# Engineering a nanobody against a DUF736 protein

The target was a bacterial DUF736 domain-containing protein.

Target sequence: MANIGTFTAQNNGFTGTVRTLTLNVKARFIPCDKSSEHAPDFRIQTLGGYDIGAAWQKISQAERPYLSVTLDDPSFPATLYARLIEEENGKHQLIWSRSKPSA

Starting nanobody, numbered sequentially: EVQLVESGGGVVQPGGSLRLSCAASGFLSSKFFLYWYRQAAGIERELIASIGSSGWIYYVDSVKGRFTISRDNSENTMYLQMNSLRAEDTGLYYCTAKDFGGTADFGYARIYWGQGTLVTVSS

Folding the sequences together gives this model.
Amino acid sequence: MANIGTFTAQNNGFTGTVRTLTLNVKARFIPCDKSSEHAPDFRIQTLGGYDIGAAWQKISQAERPYLSVTLDDPSFPATLYARLIEEENGKHQLIWSRSKPSA
Amino acid sequence: EVQLVESGGGVVQPGGSLRLSCAASGFLSSKFFLYWYRQAAGIERELIASIGSSGWIYYVDSVKGRFTISRDNSENTMYLQMNSLRAEDTGLYYCTAKDFGGTADFGYARIYWGQGTLVTVSS
């Protein structure tokens, strides 16, 4: 697993940067009005409004809240799966994993 | 060391409301996640709501829309506003504080429990 971003809570959403060896983009998690139970709680856009992903509120087996995050773009060889996790002082980290997070 | 004390439980009619409080003695740092659990007779303790230091909130489906969790870090206090109460909400309500180590330590926590406050919804 790798840390691919740092985000700060703003305006009922989050703002930060996604950084990998090939990505360096500023992004926003924007709250969505859910139309169904399976609809995402957030959509994820670059600062120019380009949709790059979605997020769902989840809770871990240890009962730690997180967002389950997918990032995808035609230039990616595969969907990126990550978790957005709150740490101390409102800092949120985007933690990538090779496999889709269960739960 | 953190000690947690719940209050606000009582007897209420179906459809009624109660507000639970969880006061902490000692410092609640911004890294603690705070929780409400309930335990009905003959059932294991279940998570019902949680709140992070930045107001990140999770509810189980059975209480969504009826219960509201909040925290006031300046008063070291967490609240649970319970509306539209039903008989199945009867139980002992516990507050809990969890300190997770870093992002890599999923599944590990230092855990502090309160002693519980009783909520009875009687028809």

All structures and binding effects described here came from computation rather than measurement.

## Design 1: Y58G, F100I

The Y58G/F100I variant was predicted to bind worse than the starting nanobody. Originally, Y58 in CDR2 lay against target K58 and I59, and F100 in CDR3 against target A62 and R64. The variant could not be placed reliably, perhaps because it lacked these aromatic surfaces. The start remained the template, meaning the best design so far.

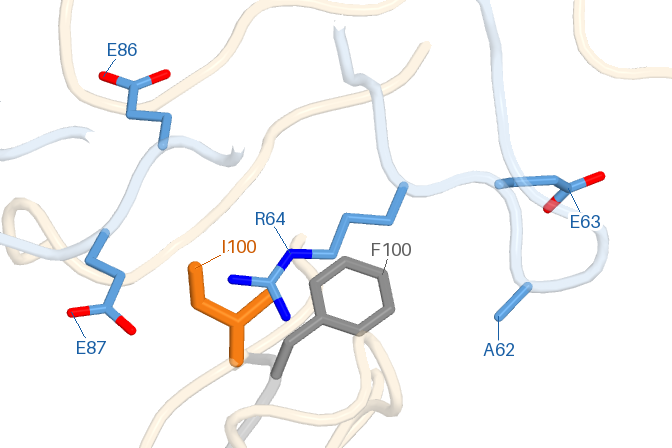
F100I overlaid on the earlier pose near target A62, R64 and E86, with the old side chain gray, the new one orange and the target blue. Throughout, dashed lines are the polar contacts of just the one model drawn; the text goes by what most predictions agree on, which may be fewer bonds.

## Design 2: S50I, S53I, G101P

With S50I, S53I and G101P, the modelled binder appeared to bind more tightly. I50 settled against target I59 and P65, which serine had only grazed. I53 gave up a side-chain hydrogen bond to target E86 but kept the backbone one and reached E88. P101 may have stiffened CDR3, where A104 gained a backbone hydrogen bond to target R64 and D105 a salt bridge to target R83. This design became the template.

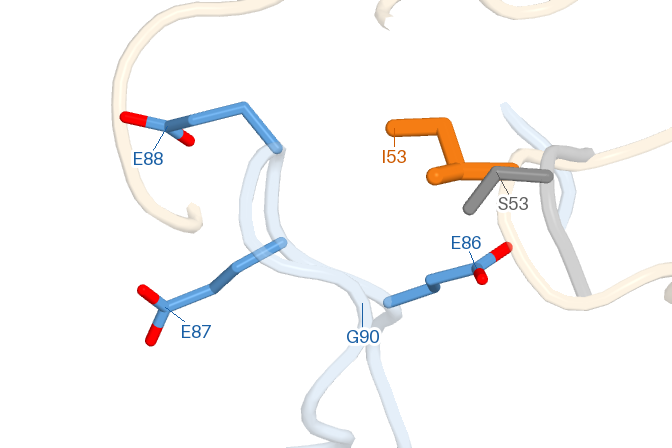
S53I beside target E86, E87, E88 and G90.

## Design 3: F100Q, D105N

Owing to F100Q and D105N, the complex was predicted to weaken. Q100 still rested against target R64, but neutral N105 lost the salt bridge to target R83. Binder T103 also left target I95, and binder A104 lost its bond to R64, suggesting a wider disturbance of CDR3.

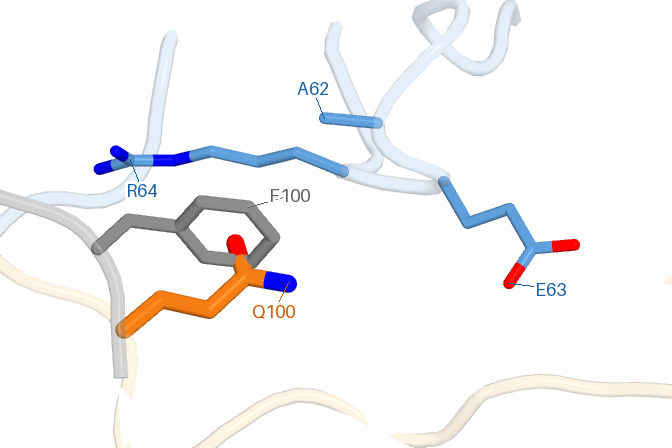
F100Q beside target A62, E63 and R64.

## Design 4: I57H, P101A, G102Q, A104Q

The binder bearing I57H, P101A, G102Q and A104Q was expected to engage the target about as tightly as the template. Backbone hydrogen bonds disappeared from position 57 to target Q57, and from 102 and 104 to target R64. New bonds from binder T103 to R64 and binder K98 to target A62 may have compensated. The template was retained.

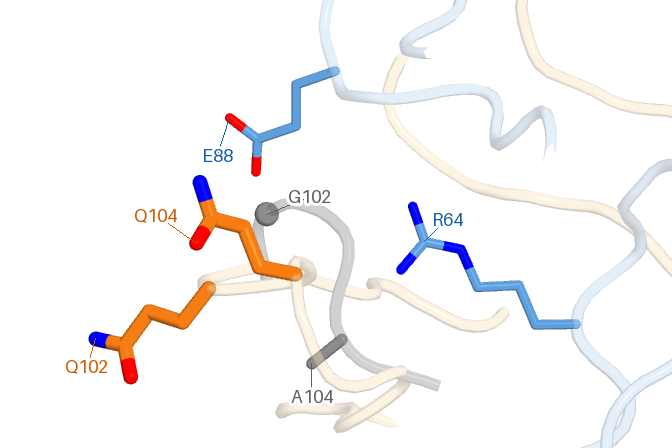
A104Q and G102Q with target R64 and E88.

## Design 5: F33K, W56A, F100D, T103N

With F33K, W56A, F100D and T103N, the binder's predicted hold loosened greatly. In the template, F33 covered target P65 and E86, W56 met a patch including target F14 and L67, and T103 touched target I85 and I95. No dependable arrangement emerged, plausibly because so much nonpolar surface was removed.

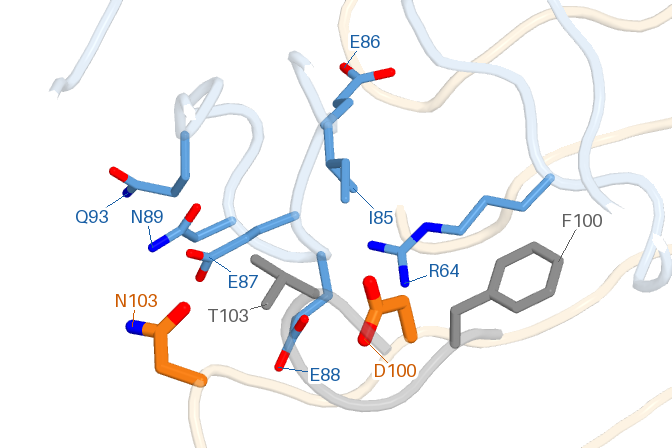
T103N and F100D overlaid on the earlier pose near target R64, I85 and E87.

## Design 6: F33Y, K98D, F100L, Y108H

In predicted binding, F33Y, K98D, F100L and Y108H made the binder far inferior to the template. K98 had formed a salt bridge with target E63, which aspartate would be expected to repel. That explanation remained tentative, since the variant's placement was uncertain and the packing residues F33 and F100 changed too.

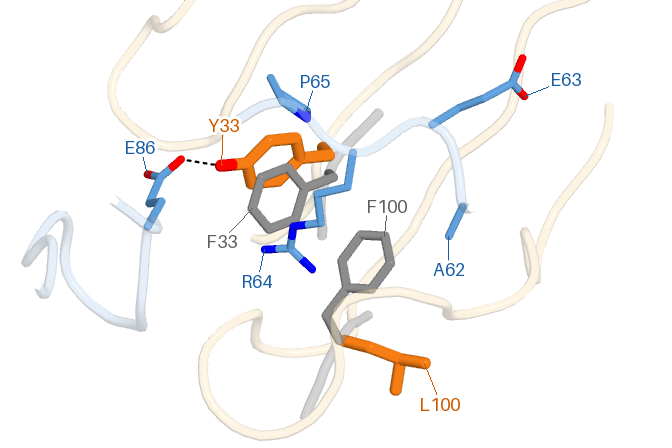
F33Y and F100L near target R64, P65 and E86.

## Design 7: F33R, S54R, F106L

For the F33R/S54R/F106L variant, computed binding was worse. R33 formed a salt bridge with target E86 but lost the packing against P65 and approached the positive target R64. R54 lacked serine's side-chain hydrogen bond to E86. The new charge pair apparently did not repay these costs.

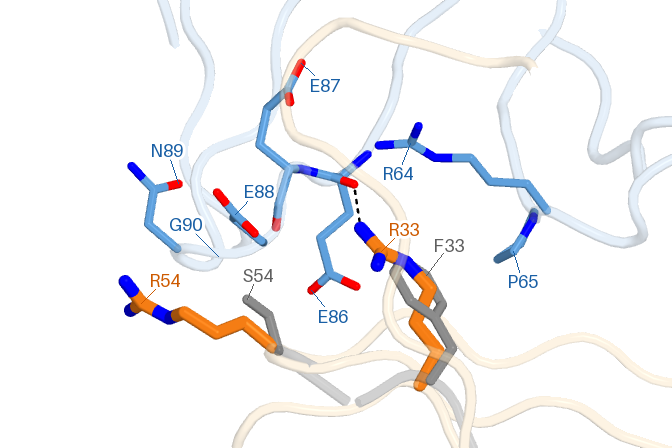
F33R and S54R near target R64, P65, E86 and G90.

## Design 8: G52L, K98R

With G52L and K98R, the binder was predicted to bind more tightly. Glycine had scarcely reached target E86, whereas L52 fitted against both P65 and E86, probably filling spare space. R98 preserved the salt bridge to target E63 and added a hydrogen bond to the backbone of A62. Both edits entered the template.

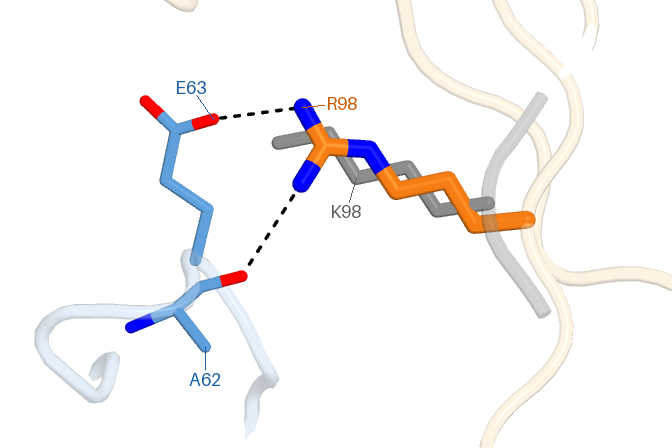
K98R beside target A62 and E63.

## Design 9: K31R, I50V

After K31R and I50V, the modelled complex stayed about as stable as before. Neither residue at position 31 made lasting target contact. V50 kept isoleucine's contact with target P65, suggesting that a smaller branched side chain sufficed. Neither edit was kept.

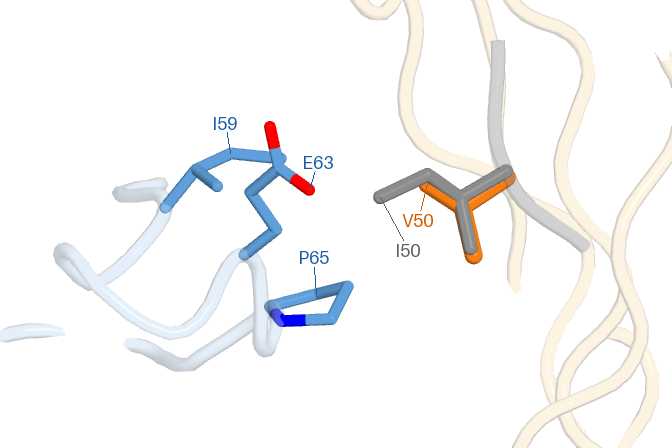
I50V beside target I59, E63 and P65.

## Design 10: K31R, F33I, L52K, A104D

The binder bearing K31R, F33I, L52K and A104D was predicted to engage the target far less tightly than the template. F33 and L52 had both leaned on target P65 and E86, and burying lysine there could be costly. Without a trustworthy structure, no single edit could be blamed.

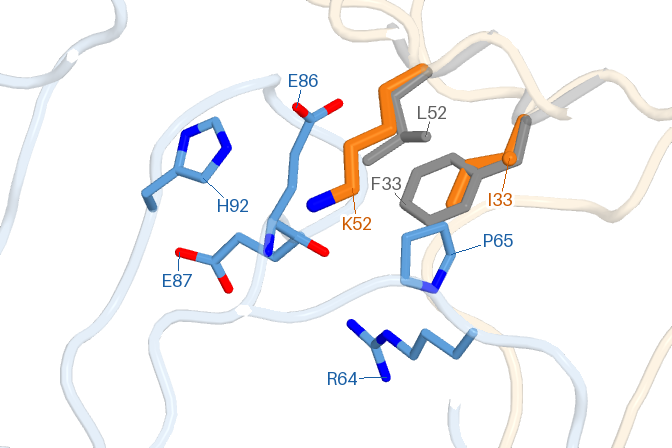
L52K and F33I overlaid on the earlier pose near target P65 and E86.

## Design 11: L52G, F100Y, T103V, A104Y

With L52G, F100Y, T103V and A104Y, the computed hold loosened. CDR3 nevertheless gained contacts: Y100 hydrogen-bonded to the backbone of target A62, V103 reached target E87, and Y104 met target M1 and I95. Losing L52's packing and A104's backbone bond to target R64 may have outweighed them.

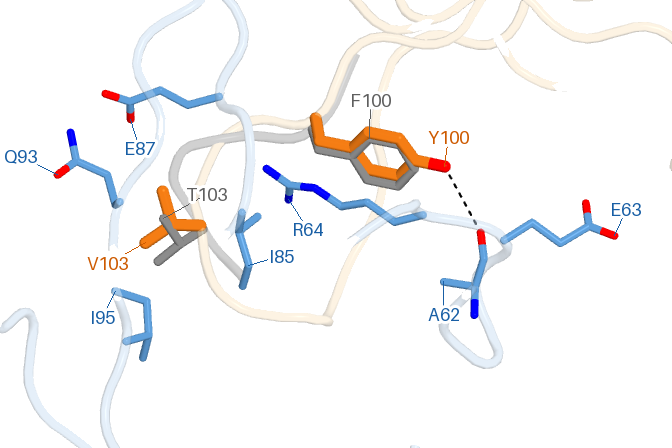
T103V and F100Y with target A62, R64, E87 and I95.

## Design 12: W56R, T103Y, D105Q

In modelled binding, W56R, T103Y and D105Q left the binder far inferior to the template. The binder shifted, with position 56 leaving target F14 and Q57 for a salt bridge to D41. Y103 lost threonine's contacts with target I85, Q93 and I95, and Q105 lost a hydrogen bond to target S60. New polar contacts seemed a poor substitute for the former fit.

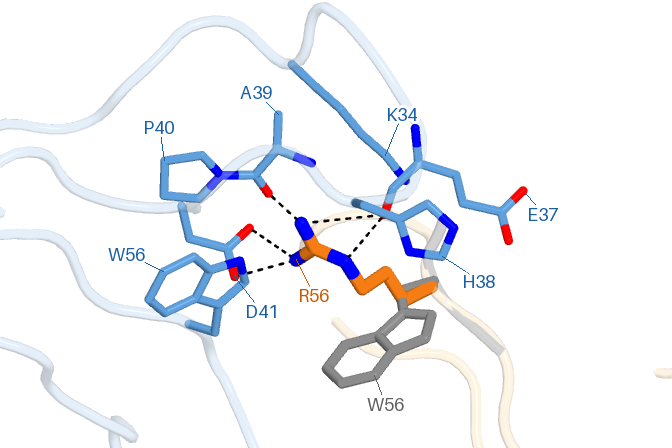
W56R near target E37, A39 and D41, with the old binder overlaid on the new pose.

## Design 13: F32Y, F33D, L52G, F100Y

For the F32Y/F33D/L52G/F100Y variant, predicted binding was much worse. Positions 33 and 52 both lost their packing against target P65, and D33 put negative charge near target E86. Repulsion and poorer packing probably outweighed Y100's new hydrogen bond to E86.

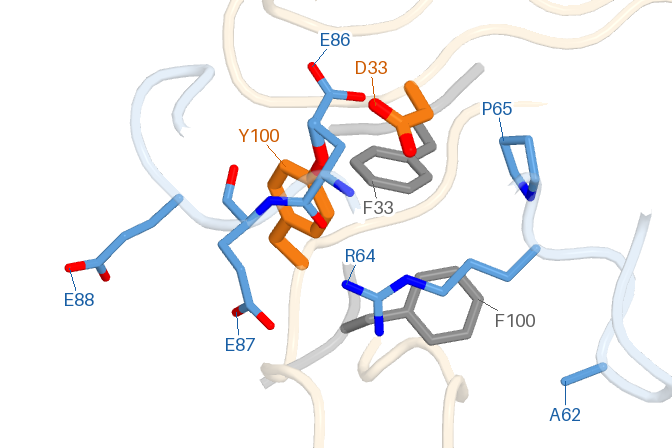
F100Y and F33D near target R64, P65 and E86.

## Design 14: I53Q, G102W, T103I

With I53Q, G102W and T103I, the modelled binder appeared to bind about as tightly. Q53 exchanged packing for hydrogen bonds to the backbone of target N89 and G90. These may have offset losses in CDR3, where W102 dropped the backbone bond to target R64 and I103 made no persistent contact. The template stood.

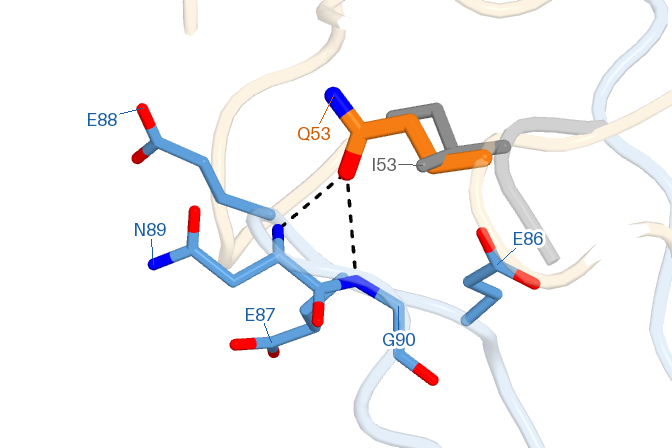
I53Q beside target E86, N89 and G90.

## Design 15: L52K, F100W, P101H

Owing to L52K, F100W and P101H, the modelled complex weakened. K52 gained a salt bridge to target E86 but lost P65, while W100 lay against target A62 and R64 and H101 only brushed the surface. Losing leucine's packing or proline's rigidity could explain the result.

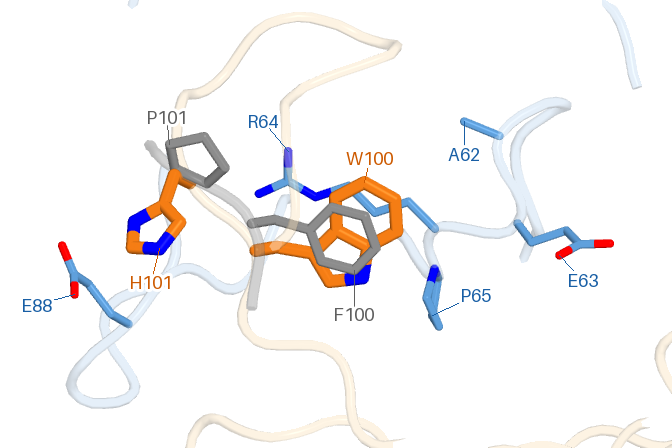
F100W and P101H near target A62, R64 and E88.

## Design 16: I50K, A104W

The binder bearing I50K and A104W was expected to engage the target far less tightly than the template. I50 had touched target P65, and A104's backbone had bonded to target R64. A charge beside P65 or excess bulk in CDR3 might have interfered, but no reliable complex emerged to distinguish them.

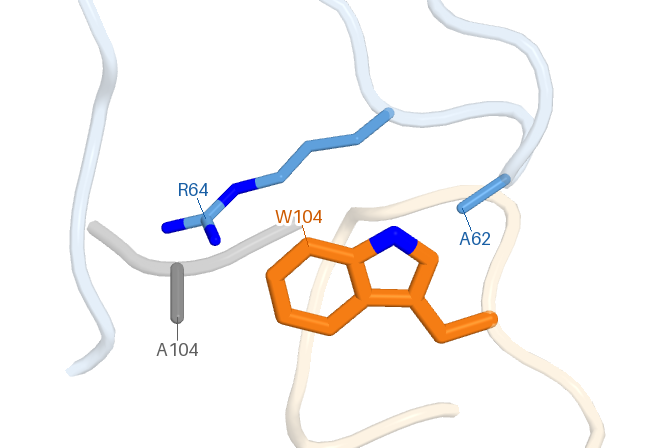
A104W overlaid on the earlier pose near target A62 and R64.

## Design 17: D99R, F100Y, T103I, F106D

With D99R, F100Y, T103I and F106D, the predicted hold tightened. Previously idle positions now formed salt bridges, R99 with target E88 and D106 with target R64. Y100 stayed against R64 and hydrogen-bonded to the target backbone from A62 to R64, while I103 extended its position's packing to target E87. Better charge matching probably contributed, and all four edits entered the template.

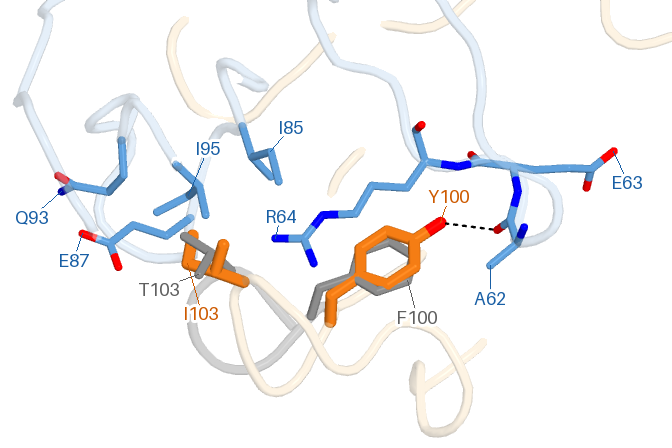
T103I and F100Y with target A62, R64, E87 and I95.

## Design 18: F33I, G102S, A104Y, I111S

In predicted binding, F33I, G102S, A104Y and I111S made the binder superior to the template. Y104 lay against target M1 and I95, where alanine had only skimmed M1, and S102 preserved the backbone bond to target R64. I33 touched target P65 and E86 less than phenylalanine had, and S111 made no lasting contact. Tyrosine's packing may have helped, although it had not rescued design 11. These edits were kept.

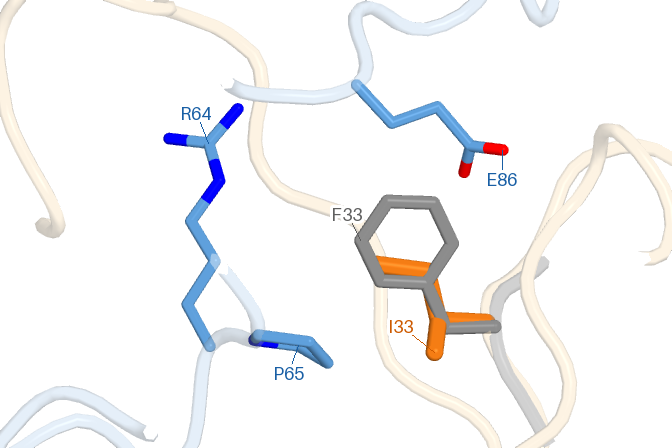
F33I beside target R64, P65 and E86.

## What the target wants from a binder

Design 18 was the best overall, predicted to bind far better than the start. It combined the edits of designs 2, 8, 17 and 18.

Final sequence: EVQLVESGGGVVQPGGSLRLSCAASGFLSSKFILYWYRQAAGIERELIAIILISGWIYYVDSVKGRFTISRDNSENTMYLQMNSLRAEDTGLYYCTARRYPSIYDDGYARSYWGQGTLVTVSS

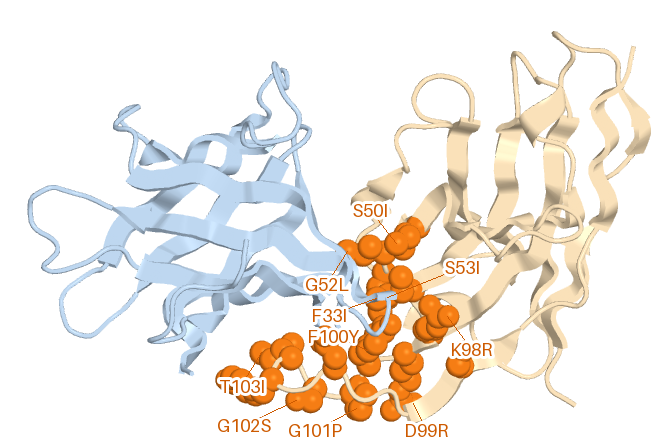
The final complex, with the target pale blue, the binder pale orange and side chains changed from the start as orange spheres.

The predictions favored aliphatic side chains at binder positions 50 and 52 against target P65, with hydrogen bonds from S54 and the backbone of 53 to target E86. They also favored matched charges: binder R98, R99 and D106 opposite target E63, E88 and R64, respectively. Tyrosine at 100 and the backbone of a small residue at 102 engaged target R64, while binder I103 and Y104 covered the surface around target I95. Retained aromatics completed the interface, with binder Y35 and Y37 hydrogen-bonding to target E63, W56 against target F14, and Y58 against target I59.

The predictions disfavored designs with charge at binder position 33, lysine at 50 or 52, aspartate at 98, or no aromatic ring at 56, 58 or 100. A salt bridge tended to accompany improvement when it added to existing packing, and decline when it replaced that packing. Because every design combined edits, these preferences for individual positions remained inferences.